# An antibody Fv against the N-terminal arm and sheet of cystatin B

The site on gastropod cystatin B posed a mixed chemical problem. A glycine-rich N-terminal arm, with few side chains to grip, lay beside a sheet and loops bearing aromatic, aliphatic and charged groups. A binder had to cover the nonpolar surfaces while replacing the water it stripped from the polar ones.

Target sequence: MCGGATEVKSATEEVQKLCNEVREALQTQAGRTFGAYKAISFRSQVVAGTNYFVKVQVDENDEHFHLRIFAPLPYTNSPPSLAGYQTGHTAASDLDYFDAK

Starting Fv: VH: EVQLVQSGAEVKKPGESLKISCKGSGYTFEGAYVGWVRQMPGKGLEWMGMIDFKFGNIYYSEKFKVQVTISADKSISTAYLQWSSLKASDTAMYYCARKQWTEDTYEAYWGQGTLVTVSS VL: DIVMTQTPLSLSVTPGQPASISCRSSQSLVNLAGETFLHWYLQKPGQSPQLLIYEVSNRYSGVPDRFSGSGSGTDFTLKISRVEAEDVGVYYCMQMHYLPATFGQGTKVEIK

Predicted structure:
Amino acid sequence: MCGGATEVKSATEEVQKLCNEVREALQTQAGRTFGAYKAISFRSQVVAGTNYFVKVQVDENDEHFHLRIFAPLPYTNSPPSLAGYQTGHTAASDLDYFDAK
Amino acid sequence: EVQLVQSGAEVKKPGESLKISCKGSGYTFEGAYVGWVRQMPGKGLEWMGMIDFKFGNIYYSEKFKVQVTISADKSISTAYLQWSSLKASDTAMYYCARKQWTEDTYEAYWGQGTLVTVSS
Amino acid sequence: DIVMTQTPLSLSVTPGQPASISCRSSQSLVNLAGETFLHWYLQKPGQSPQLLIYEVSNRYSGVPDRFSGSGSGTDFTLKISRVEAEDVGVYYCMQMHYLPATFGQGTKVEIK
């Protein structure tokens, strides 16, 4: 059961909040600041915690990143963390599973 | 078409080892997980654990963590459930199940079950 | 572990009449994205379980529209608007929201 990511869903206010929690880490790792930062769509995957794969618009010129965010189980009281990201995507790019790195 | 085919029924004695299998076919989406579910005679369903086919990560229910070993052979799309020393209380039906999302569709598949009977 | 409690455990229904099965979780089943991984299964006599409803309210492919799911948080309901003979079996709710996954005790539905 704890298999496969869900279907792609439209991002919600909750997903945007999740992305905001990892924005500083993402900007540091990518070496830039973003002019836009809007969550567009996501998939989730239940593991020991939850992996979220989120398409985020990072500028007005159709540049999108795909983020992998890990949220530990609630009882750990640990915050979500950025597990990896991909650059060079567009709104039209497929949002698929990718390895953490 | 995705199918999960389980190995055949087993009749065993306490203390014997056993490894049962669940083979998938028609699968095209990587990242699927296979879970194992126990149903004791006349009882409900119990989740035992699961394995991630891509990375081999294994998650156990605490109740079953010491009792069984879950494994997979990715090259033949097969998951396994294994006992090193069976007990009479292991007599049950064992199902494998898989679910995944493909092309914006939800897919859920169950094997036909493997009956394991452990008696003196 | 999250305990899933079903009521009733047994239900005898006149054909064509509605049926309702309740499932309650010991913890709220809402993740950080607002999702709820609460599912309903039917196990017909002598068969493997089959998925009916996923993520609270979505009917699985091929499931008749007389089946519907609803609920949020800790309280969930499966409804059958008009029970038919083929609906006989044991119904389980299951959460795959927080590991380990857990099933309710099952609700046996019979025709009287």

Every structure and effect described here was predicted, and none was measured. HC and LC mark the antibody's heavy and light chains, and residues without a chain label belong to the target. Numbering runs sequentially along each chain, without an antibody numbering scheme. Each trial was compared with the parent, the best design up to that point.

## LC CDR1 and the heavy-chain loops

Trial 1 made the change LC F37W, at a phenylalanine that lay against T6 and V46. Predicted affinity fell sharply. The variant had no reliable bound pose, perhaps because the larger indole did not fit where the arm met the sheet.

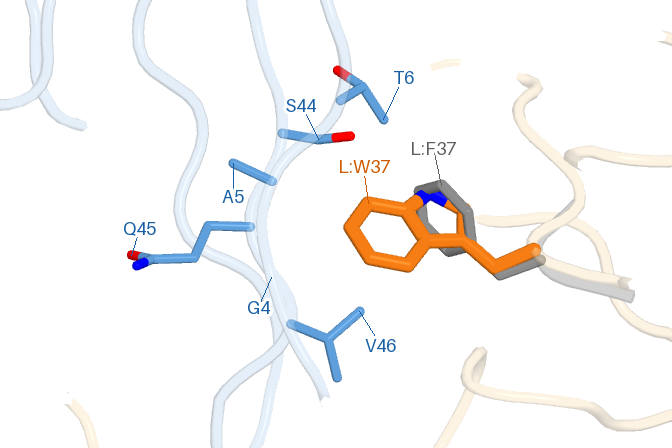
LC F37W near T6, S44 and V46, with the old side chain gray, the new one orange and target residues blue. These views use one predicted model apiece and draw its polar contacts as dashes; only those that persist from model to model count as bonds in the text.

Trial 2 combined HC W101S with LC Y98Q. The tryptophan had touched A5 and T6, and the tyrosine had covered L73 and P74. The predicted effect was strongly negative. No dependable complex emerged, and with two aromatic side chains removed together, the loss could not be assigned to either.

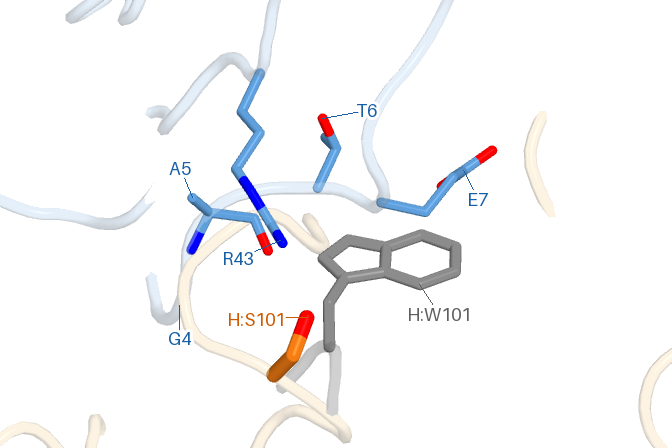
HC W101S laid onto the parent's pose, near A5, T6, E7 and R43.

In trial 3, HC K99D replaced a CDR3 lysine that only grazed G3 and G4. Predicted binding was improved, and the change was carried forward. The aspartate rested against M1. A short acidic side chain may have suited the target's positively charged amino terminus better than a long basic one.

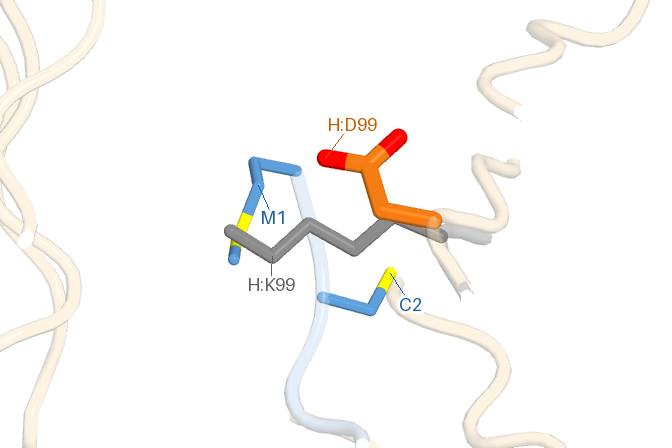
HC K99D beside M1 and C2.

Trial 4 tested HC K54F in CDR2, where the lysine lay against Y97. Computed binding went down, so the lysine stayed. The phenylalanine found no lasting partner, which suggested that a flexible chain could reach Y97 where a rigid ring could not.

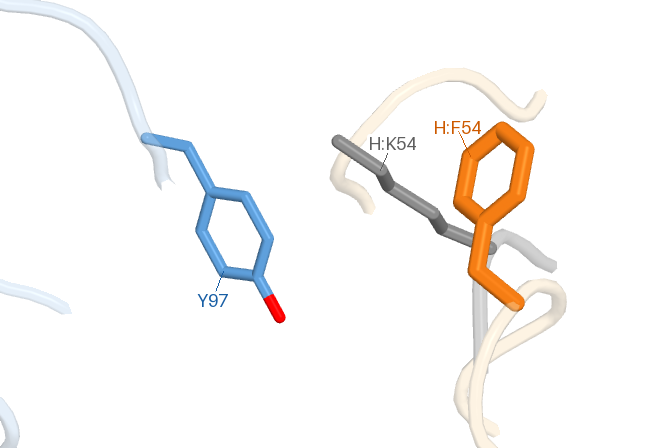
HC K54F beside Y97.

## The surface around T6, K9 and S44

Trial 5 paired LC E35F with LC L99E. The glutamate had touched K9 and F42, forming a salt bridge to K9 and a hydrogen bond to S44, while the leucine had covered V46 and V47. The variant was predicted to bind far more weakly, and its placement was uncertain. Either losing the polar bonds or putting a charge against two valines could have been responsible.

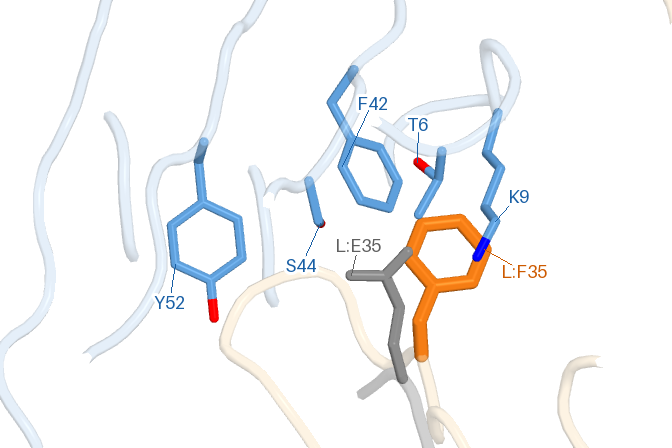
LC E35F laid onto the parent's pose, near K9, F42 and S44.

Trial 6 made HC W101Y. In this parent, the tryptophan touched T6 and E7 and hydrogen-bonded to E7. Predicted affinity fell. The tyrosine sat against A5 and T6, and framework residues HC V37 and HC W110 gained contact with M1. Losing the E7 bond without a replacement may have outweighed those gains.

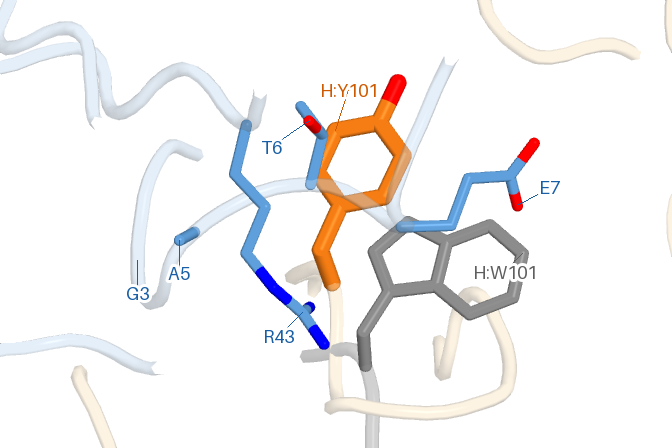
HC W101Y near A5, T6 and E7.

Trial 7 introduced LC E35S alone, at the glutamate that bonded to K9 and S44. Predicted binding was greatly reduced, and no pose could be trusted. Serine was probably too short to span those partners, and it had no charge to offer the lysine.

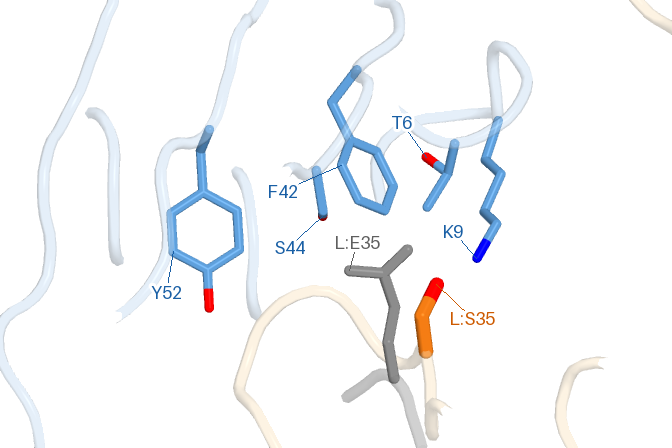
LC E35S laid onto the parent's pose, near K9, F42 and S44.

Trial 8 joined HC Y33M to LC E35W. The tyrosine had lain over G3 and G4 and hydrogen-bonded to Q45, and the glutamate had held K9 and S44. Computed binding went down steeply, with no well-defined complex. Neither replacement was likely to reproduce the old polar bonds, although their separate costs remained unknown.

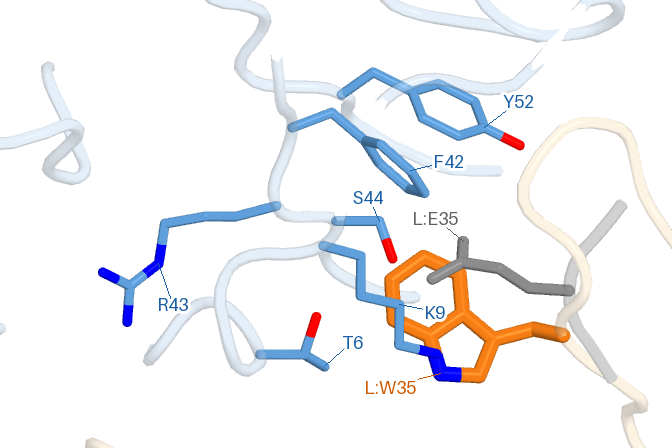
LC E35W among K9, F42, S44 and Y52.

## HC CDR1 and the base of HC CDR3

In trial 9, HC G31K added a side chain at a glycine that had no persistent target contact in the parent. The predicted effect was positive, and this variant became the parent. The lysine made no persistent contact either, so the contacts did not explain the gain.

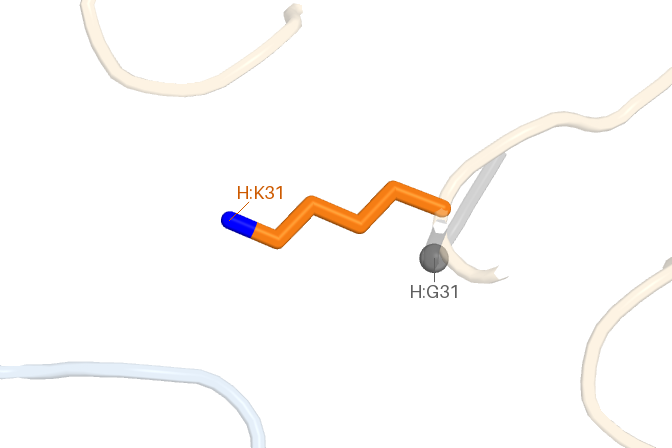
HC G31K, with no target residue close enough to be drawn.

Trial 10 made HC D99F, at the aspartate next to M1. Predicted affinity fell a long way. The phenylalanine did not keep that contact, HC M50 lost C2 and G3, and HC Y33 traded its hydrogen bond with Q45 for one with the V46 backbone. A bulky neutral ring appeared to displace the tip of the arm.

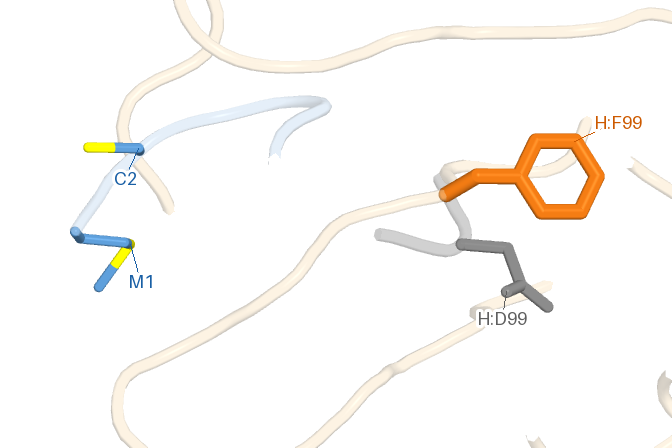
HC D99F beside M1 and C2.

## The partners of K9 and the middle of HC CDR3

Trial 11 combined LC E35R, at the salt bridge to K9, with LC F37N, at the ring against T6 and V46. The pair had a large negative predicted effect and gave no credible pose. Repulsion between arginine and K9 and the loss of nonpolar packing were both plausible causes.

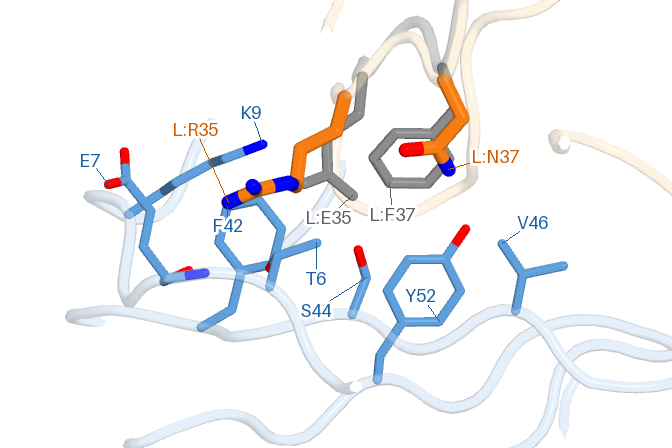
LC E35R and LC F37N laid onto the parent's pose, near T6, K9, S44 and V46.

Trial 12 brought together HC W101H and LC E55H. The tryptophan had touched T6 and E7, and the CDR2 glutamate had formed another salt bridge to K9. Predicted binding was reduced. HC H101 kept the old contacts and hydrogen-bonded to the side chain and backbone of E7, but LC H55 only brushed T6, E7 and K9. Elsewhere, HC A97 reached M1, HC M50 lost C2, and LC E35 no longer packed against K9. A looser hold on K9 may have cost more than the new bonds returned.

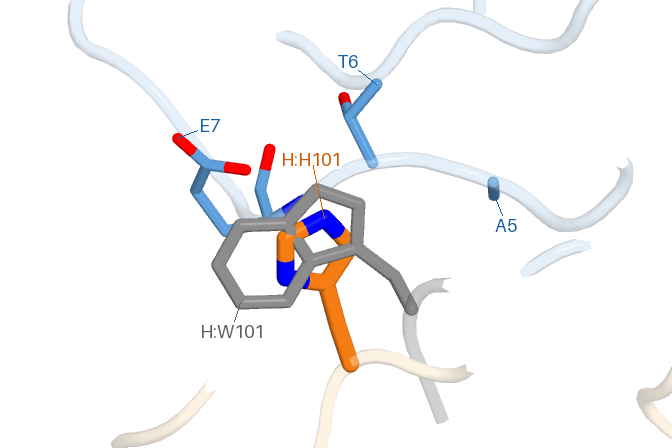
HC W101H near A5, T6 and E7.

Trial 13 tested LC E35D, shortening the acid that touched K9, F42 and S44 by one methylene. This variant was predicted to bind much more weakly, and it could not be placed reliably. Because the charge was unchanged, the result suggested that glutamate's reach mattered too.

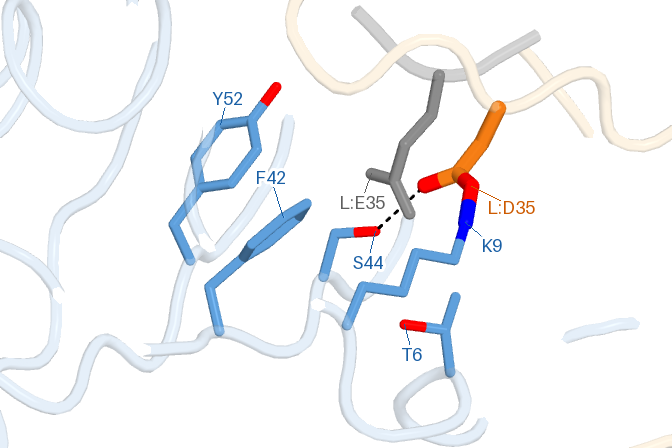
LC E35D near K9, F42 and S44.

Trial 14 paired HC W101S with HC D104E. The tryptophan had lain against T6 and E7, and the aspartate had formed a salt bridge to R43. Computed binding went up, and both changes were kept. The serine touched T6 and hydrogen-bonded to the A5 backbone, while its own backbone bonded to R43. HC E104 gave up the salt bridge and only skimmed E7. HC E103 now packed against V8 and paired with it backbone to backbone, and HC A97 contacted M1. The loop seemed to have settled differently along the arm, though neither change could be credited alone.

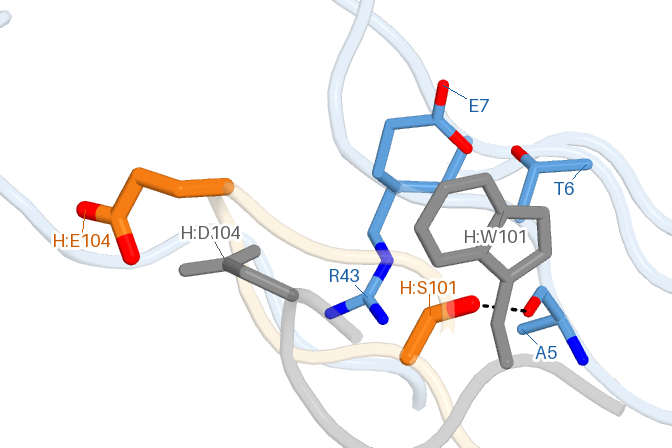
HC W101S and HC D104E near A5, T6, E7 and R43.

## The CDR1 loops beside Y97 and Y52

Trial 15 made HC A32K, at an alanine in marginal contact with Y97. Predicted binding was markedly reduced. The lysine found no stable partner, while LC L32 lost L18 and LC F37 lost S44. These distant losses suggested that the longer side chain had shifted the whole Fv on the target.

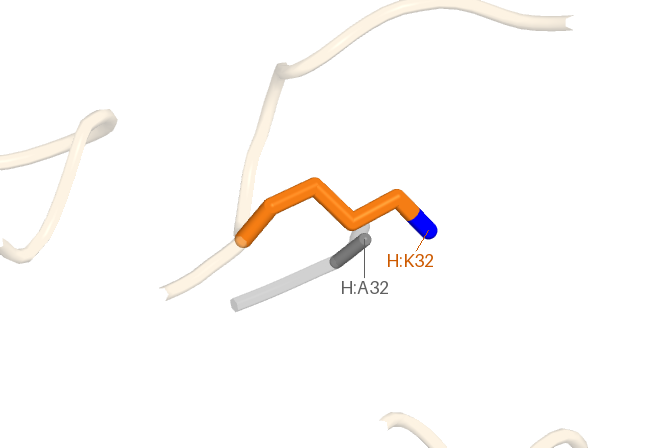
HC A32K, with no target residue near enough to be shown.

In trial 16, LC N31W replaced an asparagine that rested against Y52. Predicted affinity fell heavily, leaving no convincing pose. There was probably too little room for an indole against the sheet.

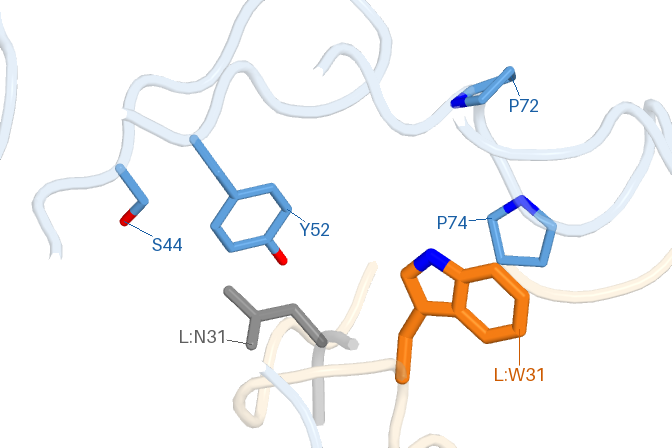
LC N31W near S44, Y52, P72 and P74.

## The whole interface

The best design came from trial 14 and carried HC G31K, HC K99D, HC W101S and HC D104E, with the light chain unchanged. It was predicted to bind far more tightly than the start.

Final Fv: VH: EVQLVQSGAEVKKPGESLKISCKGSGYTFEKAYVGWVRQMPGKGLEWMGMIDFKFGNIYYSEKFKVQVTISADKSISTAYLQWSSLKASDTAMYYCARDQSTEETYEAYWGQGTLVTVSS VL: DIVMTQTPLSLSVTPGQPASISCRSSQSLVNLAGETFLHWYLQKPGQSPQLLIYEVSNRYSGVPDRFSGSGSGTDFTLKISRVEAEDVGVYYCMQMHYLPATFGQGTKVEIK

Its interface was modelled with confidence. Here HC K31 formed a salt bridge to D96 and a hydrogen bond from its backbone to Y97, neither of which had appeared when the lysine was introduced. M1 sat between the chains, among HC V37, HC A97, HC W110, LC Y41, LC M94 and LC M96, while HC D99 touched C2.

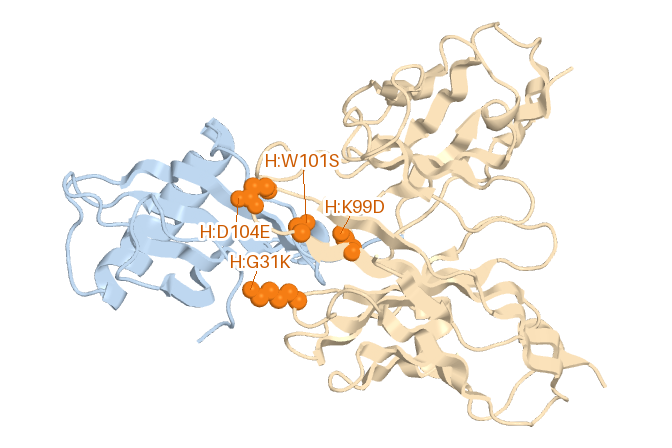
The final complex, with the target pale blue, the binder pale orange and side chains that differ from the start as orange spheres.

On the sheet, the predictions favored glutamate at LC 35, apparently for both the charge and the length to engage K9 and S44. They also favored phenylalanine at LC 37 against T6 and V46, and a compact asparagine at LC 31 against Y52. The acid at LC 55, the tyrosines at HC 33 and LC 98 and the leucine at LC 99 seemed worth keeping, although each was changed only as part of a pair.

Along the arm, the predictions favored a small acid at HC 99, and serine at HC 101 together with glutamate at HC 104, in a loop that hydrogen-bonded to the target's backbone. Near D96 and Y97, they favored lysines at HC 31 and HC 54. They argued against every tested replacement of LC E35, against larger side chains at LC 31, LC 37 and HC 32, and against a bulky ring at HC 99, beside the target's amino terminus.